A glutamate on a helix of the DUF6965 domain-containing protein from Prevotellaceae sits at the middle of this binding site, among leucines, a valine and a phenylalanine. The binder is a nanobody, numbered sequentially along its chain. All structures and outcomes here are model predictions, not experimental results.

Target: MPKPYQKIYPPHEIQELLQWFTDRLDRLPPSLDMGKRGNIPDLRRTVKLYLEFVVLCHEKPAYSGQIHHLFRIREHLEAEGFQ

Starting nanobody: QVQLVESGGGLVQAGGSLRLSCAVSGRTSSTIRVGWFRQAPGKEREFVATIFWILGSTLYADSVKGRFTISRDTAKNMVFLQMNSLKIEDTALYYCAVLTYRNIRRSFAGGNADYWGQGTQVTVSS

This is the structural model for those sequences.
Amino acid sequence: MPKPYQKIYPPHEIQELLQWFTDRLDRLPPSLDMGKRGNIPDLRRTVKLYLEFVVLCHEKPAYSGQIHHLFRIREHLEAEGFQ
Amino acid sequence: QVQLVESGGGLVQAGGSLRLSCAVSGRTSSTIRVGWFRQAPGKEREFVATIFWILGSTLYADSVKGRFTISRDTAKNMVFLQMNSLKIEDTALYYCAVLTYRNIRRSFAGGNADYWGQGTQVTVSS
Repeated sequence: MPKPYQKIYPPHEIQELLQWFTDRLDRLPPSLDMGKRGNIPDLRRTVKLYLEFVVLCHEKPAYSGQIHHLFRIREHLEAEGFQ
Repeated sequence: QVQLVESGGGLVQAGGSLRLSCAVSGRTSSTIRVGWFRQAPGKEREFVATIFWILGSTLYADSVKGRFTISRDTAKNMVFLQMNSLKIEDTALYYCAVLTYRNIRRSFAGGNADYWGQGTQVTVSS
């Protein structure tokens, strides 16, 4: 079983993450293979879904797992030179 | 640019039903939420219902809960409002509205949207 994510993210980090993806959504590659971290066959749709979860969680109690997954996606994209 | 075209309005007796449709076109890939608002003559526009585009989660105004159902078809870029048990006070011009990722943190319940349709009239008679 994957370990649950327990981190509570500061609001400003969440805001920056949302902004990062909304600025880049139309330019995301179609898929992303992060090796052991996972393979995402429809990246644009997956990011859109997670962004919707993050917004929904701000209207209801937060779910840190989707936020963590977005941070991992950004980290991987930046490591590969995505700007 | 997102364009919105509503249809399905009309005259219906109290207790009856109508189904509104909203065709969403243009740069639809930026859409995060779609919803319905309504405005009766002499009143402020009020929130009715909204749906998250991919997730499908919904939120309703208290005045329509249990009577109205919002749904969407992402393949056809359509949003629907099924209105049951209609009351005279539901008479209004009904607007489809879209919130894009540009305004991702805004709430439809707060009256904010990026794009609006022209509206479709619903008139409920006794």

At the start, the binder's CDR2 loop makes backbone hydrogen bonds to that glutamate, Glu52, with CDR1 and CDR3 binding alongside. Each step is compared with the baseline, the best design so far.

## Step 1: R33S, F52L, I104S

Are R33S, F52L and I104S bad news for binding? Yes, the prediction is far worse, with no reliable pose. Binder Arg33 pairs with target Glu59, while binder Phe52 and Ile104 cover hydrophobic surface around target Val55. Smaller replacements plausibly leave gaps, though their effects cannot be separated.

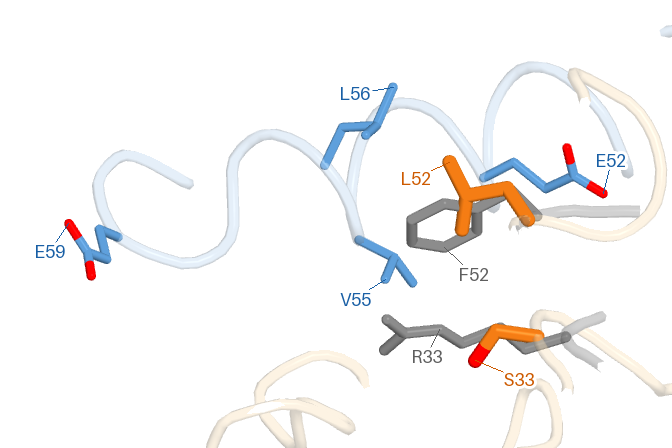
F52L and R33S near target Glu52, Val55, Leu56 and Glu59, with old side chains gray, new ones orange and target residues blue. Only one of the repeated predictions is pictured each time, with dashes for its possible hydrogen bonds; the text goes by what most predictions agree on, which may be fewer bonds.

## Step 2: L55E, Y101Q, R105Q

Do L55E, Y101Q and R105Q improve binding? No, predicted binding falls sharply and the pose becomes uncertain. Binder Leu55 lies against target Leu49, Glu52 and Phe53, probably a poor place for another acid. The binder also gives up Tyr101's ring and Arg105's long reach to target Gln15.

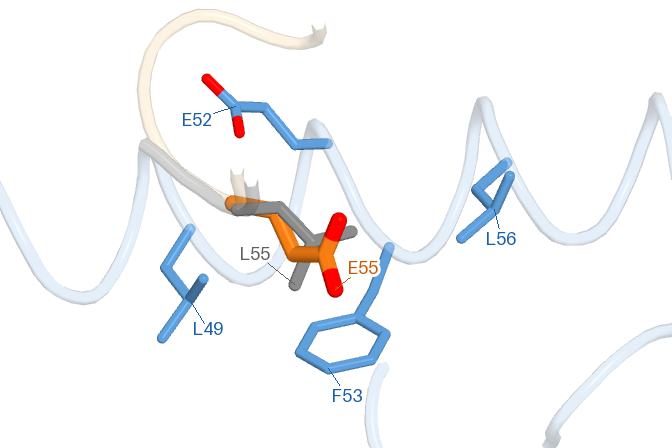
L55E laid onto the baseline pose, beside target Leu49, Glu52, Phe53 and Leu56.

## Step 3: S29D, I32F, A109K

How do S29D, I32F and A109K affect affinity? They probably raise it greatly, and this becomes the baseline. In CDR1, Phe32 extends the old isoleucine's contact with target Glu52 to Val55. Binder Asp29 keeps the backbone bond to target Lys48 despite the like charge of nearby Asp26, and binder Lys109 makes no lasting contact.

Elsewhere, binder Tyr101 and Arg105 gain hydrogen bonds to target Glu52 and Gln19 respectively, and binder Leu59 meets target Lys60. No single change can claim the credit.

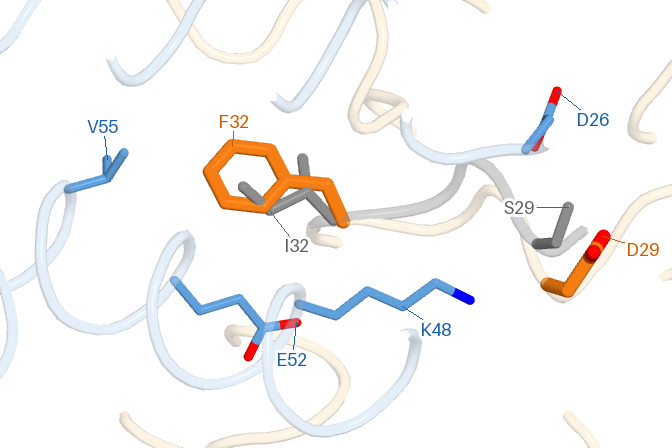
I32F and S29D near target Asp26, Lys48, Glu52 and Val55.

## Step 4: R102M

Does R102M enhance binding? No, predicted binding is about the same, so the baseline stays. Either side chain at this CDR3 position only grazes target Thr22, suggesting that the charge contributes little.

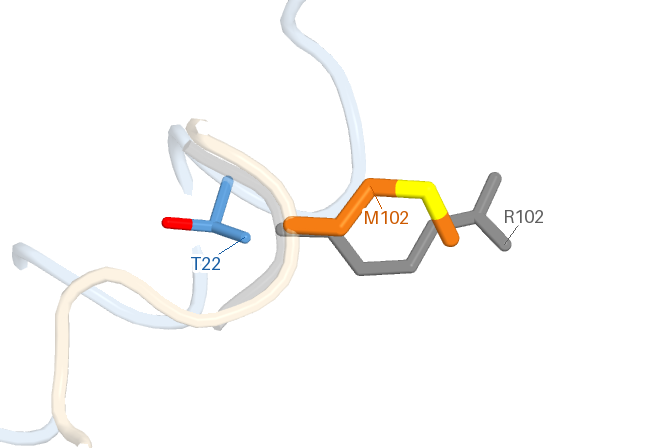
R102M beside target Thr22.

## Step 5: L55P

Is L55P likely to strengthen binding? No, it probably weakens it severely, and no dependable pose emerges. Binder Leu55 rests on target Leu49, Phe53 and Leu56 while its backbone bonds to Glu52. Proline has a shorter reach and no backbone NH, so it may undo both roles.

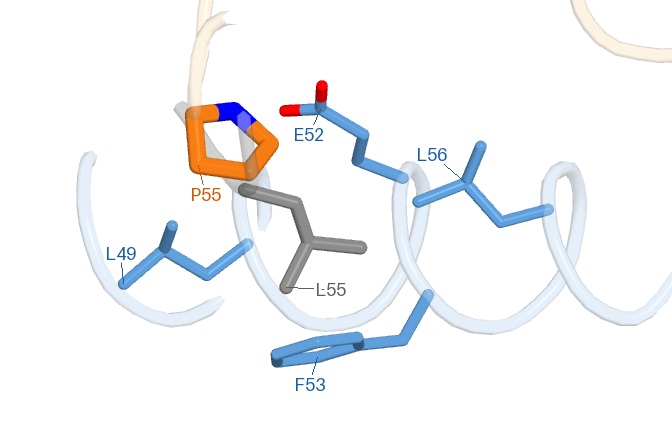
L55P near target Leu49, Glu52, Phe53 and Leu56.

## Step 6: Y101A

How does binding shift, if at all, with Y101A? The prediction shifts far downward. Binder Tyr101 lies against target Leu25 and Lys48 and hydrogen-bonds to Glu52, whereas alanine merely brushes Thr22 and Leu25. The lost ring and hydroxyl are the likely cost.

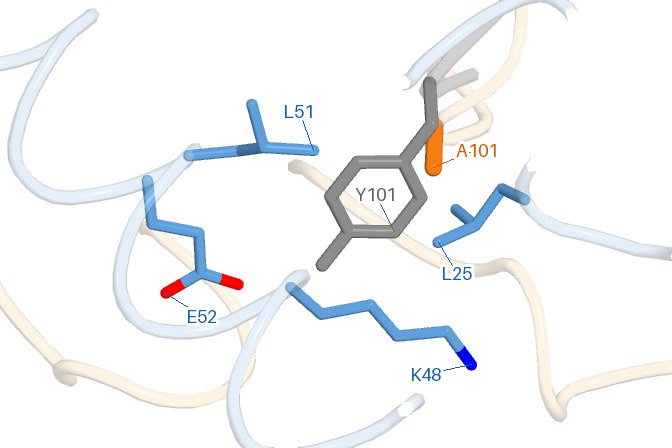
Y101A near target Leu25, Lys48, Leu51 and Glu52.

## Step 7: L55Q, L59Y, R102V

Do L55Q, L59Y and R102V hurt binding? Yes, it is predicted to weaken. Binder Gln55 keeps the backbone bond but loses target Leu56, and its polar amide may suit this oily patch poorly. Binder Tyr59 still touches target Lys60, while binder Val102 loses the faint contact with target Thr22.

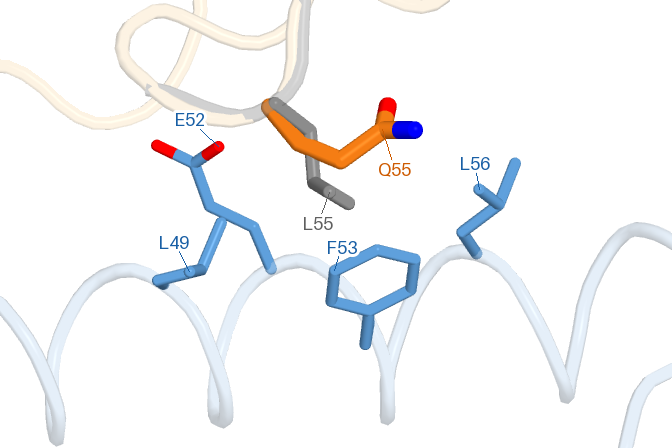
L55Q near target Leu49, Glu52, Phe53 and Leu56.

## Step 8: D29L, L55F, Y101H

Does the nanobody bind better with D29L, L55F and Y101H? No, it is predicted to bind far worse, in a shifted pose. Binder Leu29 and Phe55 keep their backbone bonds, but Phe55 no longer rests against target Glu52. Binder His101 retains only target Leu25, missing Lys48 and the hydrogen bond to Glu52.

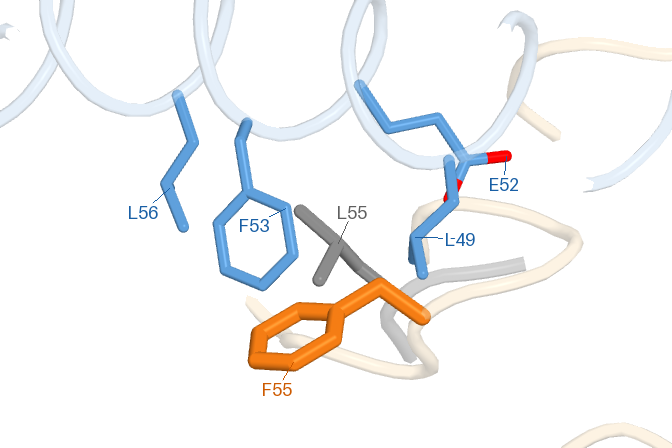
L55F near target Leu49, Glu52, Phe53 and Leu56.

## Step 9: F32Y, I54K, R102G

What do F32Y, I54K and R102G do to affinity? They probably lower it greatly, leaving no trustworthy pose. Binder Ile54 nestles against target Arg45, Lys48, Leu49 and Glu52, where a lysine could be repelled by the basic pair. The added hydroxyl at binder position 32 and the flexible glycine may also matter.

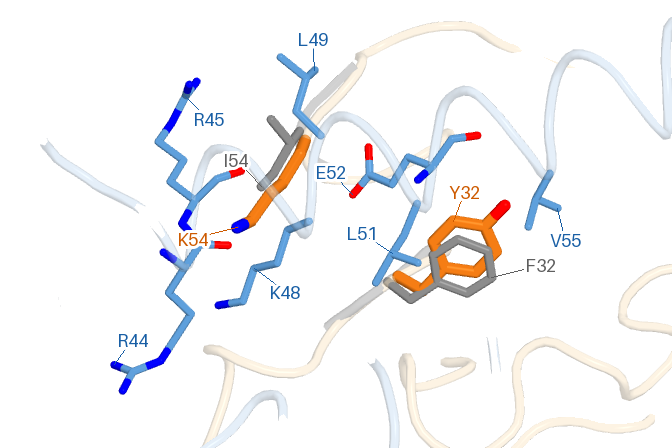
I54K and F32Y laid onto the baseline pose, near target Arg45, Lys48, Glu52 and Val55.

## Step 10: R27M, F52Y, L55A

Is binding enhanced by R27M, F52Y and L55A? No, it is predicted to be greatly reduced, with the pose unresolved. Methionine cannot replace binder Arg27's salt bridge to target Asp26. In CDR2, tyrosine brings a hydroxyl to a largely nonpolar contact, and alanine is probably too short to cover target Leu49 and Phe53.

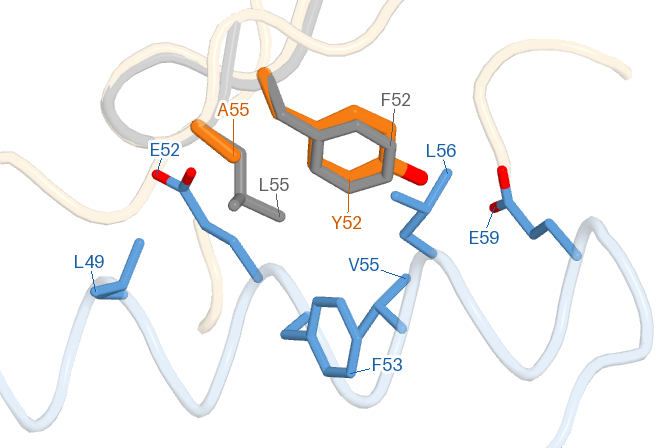
F52Y and L55A laid onto the baseline pose, near target Leu49, Glu52, Phe53, Val55 and Leu56.

## Step 11: F52K, I54L, I104L

Are F52K, I54L and I104L likely to tighten binding? No, they probably weaken it a great deal. Binder Lys52 bonds to the backbone of target Glu52 but loses Val55. The binder's new Leu54 and Leu104 lose target Arg45 and Leu18 respectively. Contacts with target Gln19, Glu59 and Lys60 also go, suggesting a looser fit overall.

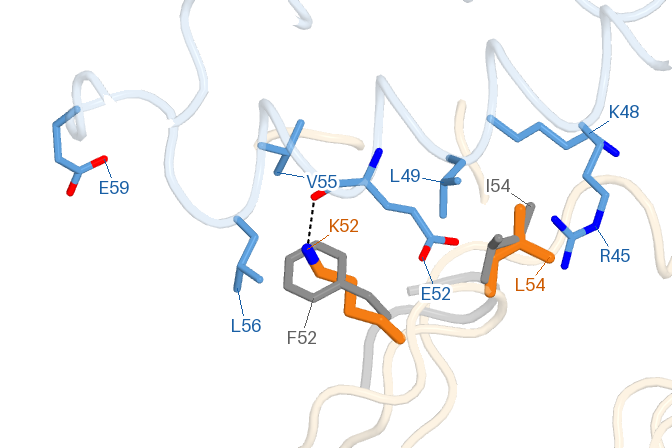
I54L and F52K near target Arg45, Lys48, Leu49, Glu52, Val55 and Leu56.

## Step 12: F52P, R102E, R105L

Which way does binding move with F52P, R102E and R105L? Steeply downward in the prediction, with no settled pose. Proline removes the ring covering target Val55 and Leu56, and leucine cannot reproduce binder Arg105's hydrogen bond to target Gln19. The charge reversal at binder position 102 has an unknown share.

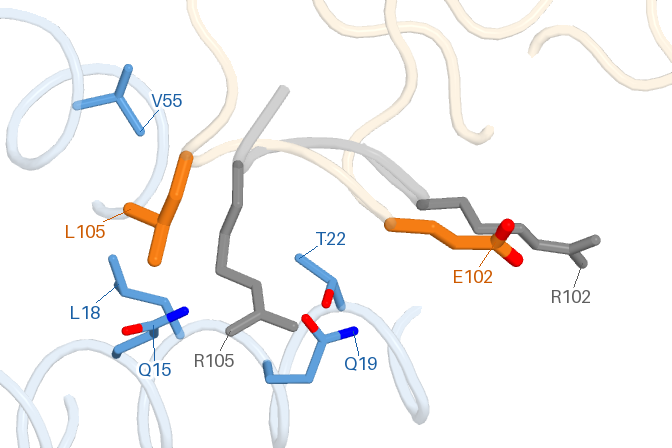
R105L and R102E near target Gln15, Leu18, Gln19 and Thr22.

## Step 13: R27G, L55F, Y101E

Are R27G, L55F and Y101E bad news for binding? Yes, the predicted loss is large. Binder Glu101 forms salt bridges with target Arg44 and Lys48 but gives up the bond to Glu52. Binder Gly27 loses target Asp26, and binder Phe55 covers less of the helix. The new charge pairs apparently cannot compensate.

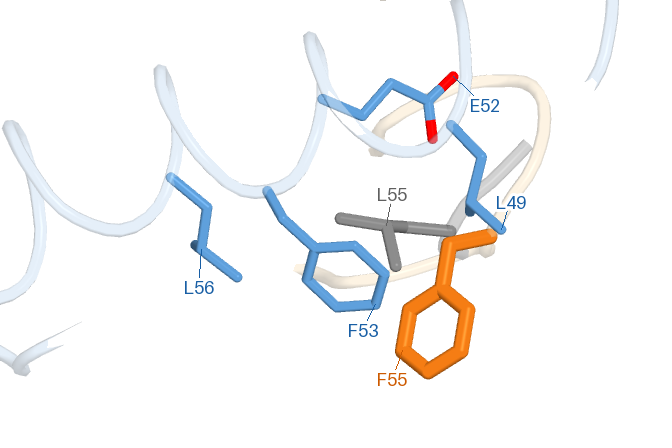
L55F beside target Leu49, Glu52, Phe53 and Leu56.

## Step 14: L55Q, L59F, Y101N

Do L55Q, L59F and Y101N make a better binder? No, predicted binding is far weaker. Binder Phe59 spreads across target Leu56, Glu59 and Lys60. However, binder Gln55 again loses target Leu56, and binder Asn101 reaches only target Leu25, losses that probably outweigh the wider contact.

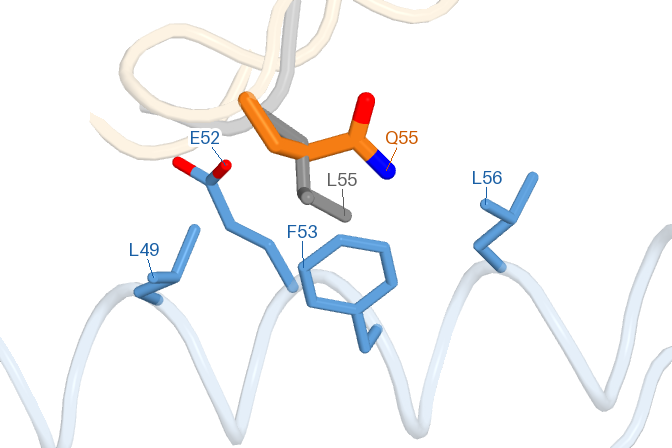
L55Q beside target Leu49, Glu52, Phe53 and Leu56.

## Step 15: D29S, L55F, Y101E

How does affinity respond to D29S, L55F and Y101E? It probably drops steeply, and the pose moves. Binder Ser29 removes the like-charge pairing with target Asp26, and binder Glu101 again pairs with target Arg44 and Lys48. Arg27 is intact in this binder, which casts suspicion on the two changes shared with step 13.

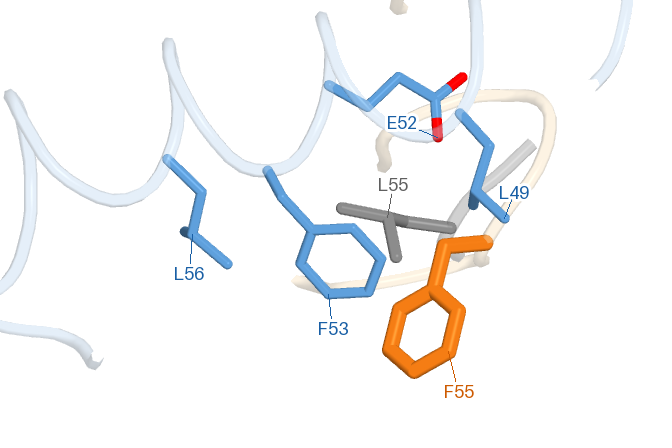
L55F with target Leu49, Glu52, Phe53 and Leu56.

## Step 16: S107N

Does S107N enhance binding? Yes, it is predicted to, and this becomes the baseline. Neither serine nor asparagine at this CDR3 position touches the target steadily. Binder Asp29 is no longer close to target Asp26, and binder Ile104 loses target Leu18, but the contacts do not clearly explain the gain.

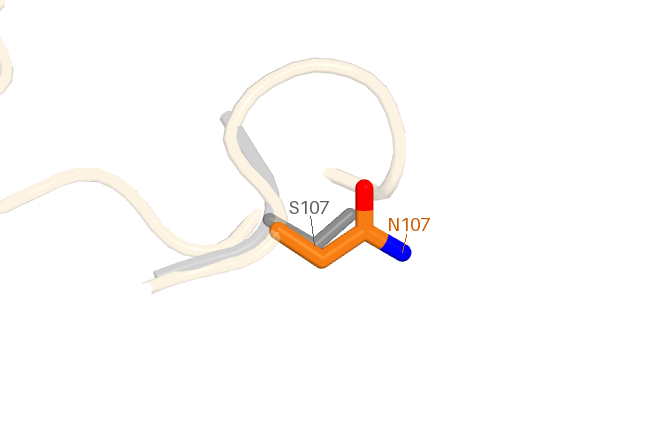
S107N, with no target residue close enough to be drawn.

## Step 17: I54F, S57A, L59S

Are I54F, S57A and L59S likely to strengthen binding? No, they probably weaken it. Binder Phe54 loses target Leu49, and binder Ser59 lets go of target Glu59 and Lys60, while binder Ala57 still touches target Leu56. Reduced CDR2 packing may be responsible, despite gains elsewhere.

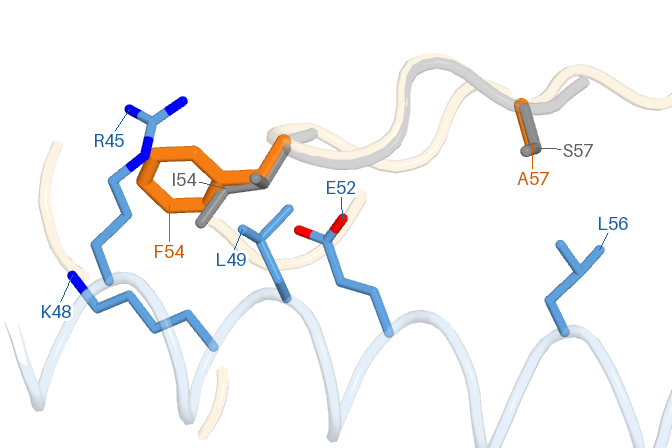
I54F and S57A near target Arg45, Lys48, Leu49, Glu52 and Leu56.

## Step 18: Y101F

Does binding shift with Y101F? Yes, the prediction shifts downward. Phenylalanine keeps the ring's contacts with target Leu25, Lys48 and Glu52 and adds Leu51, but cannot hydrogen-bond to Glu52. This suggests that tyrosine's hydroxyl matters as well as its ring.

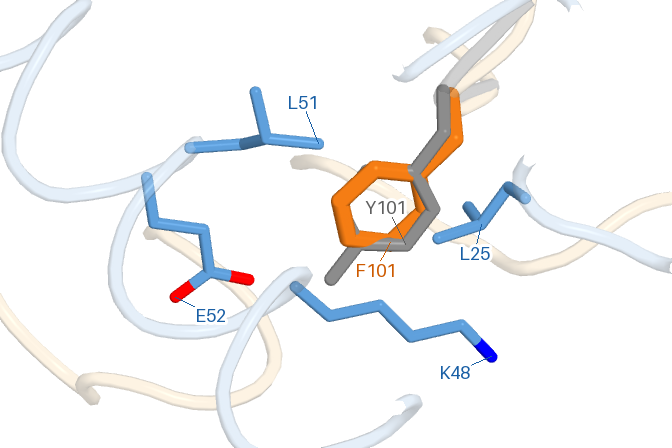
Y101F near target Leu25, Lys48, Leu51 and Glu52.

## Step 19: R33L

Is R33L bad news for binding? No, it is predicted to be roughly neutral, and the baseline stays. Binder Arg33's salt bridge to target Glu59 disappears, and leucine makes no lasting contact. Water may compete for this pair, leaving it worth little.

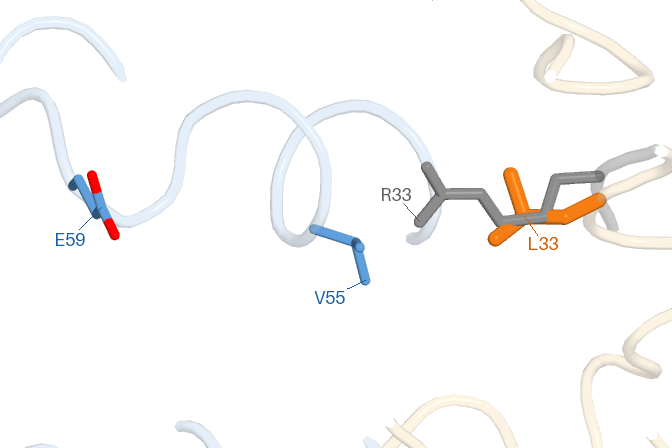
R33L near target Val55 and Glu59.

## What the target wants

The best design comes from step 16 and carries S29D, I32F, A109K and S107N. It is predicted to bind far better than the start, with moderate confidence in the interface.

Final nanobody: QVQLVESGGGLVQAGGSLRLSCAVSGRTDSTFRVGWFRQAPGKEREFVATIFWILGSTLYADSVKGRFTISRDTAKNMVFLQMNSLKIEDTALYYCAVLTYRNIRRNFKGGNADYWGQGTQVTVSS

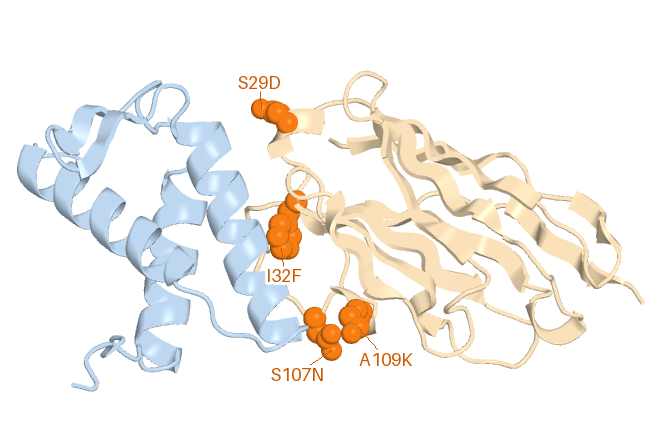
The final complex, with the target pale blue, the binder pale orange and side chains that differ from the start as orange spheres.

The predictions favor a binder that surrounds target Glu52, with backbone hydrogen bonds from binder Ile54 and Leu55 and a side-chain bond from Tyr101. Position 101 appears to need both ring and hydroxyl, and position 55 does best with leucine.

Around this center, they favor hydrophobic side chains at binder positions 32, 52, 54 and 104, covering target Leu49, Leu51, Val55 and Leu56, with binder Arg105 reaching target Gln15 and Gln19. These preferences are less certain because those positions change only in groups. Binder Asn107 is favored without any direct contact, while Arg33 and Arg102 each seem replaceable.

The changes to avoid, by these predictions, are proline at binder position 55, trimming Tyr101, and probably any exchange of central hydrophobic packing for polar or charged side chains, even when a new salt bridge forms.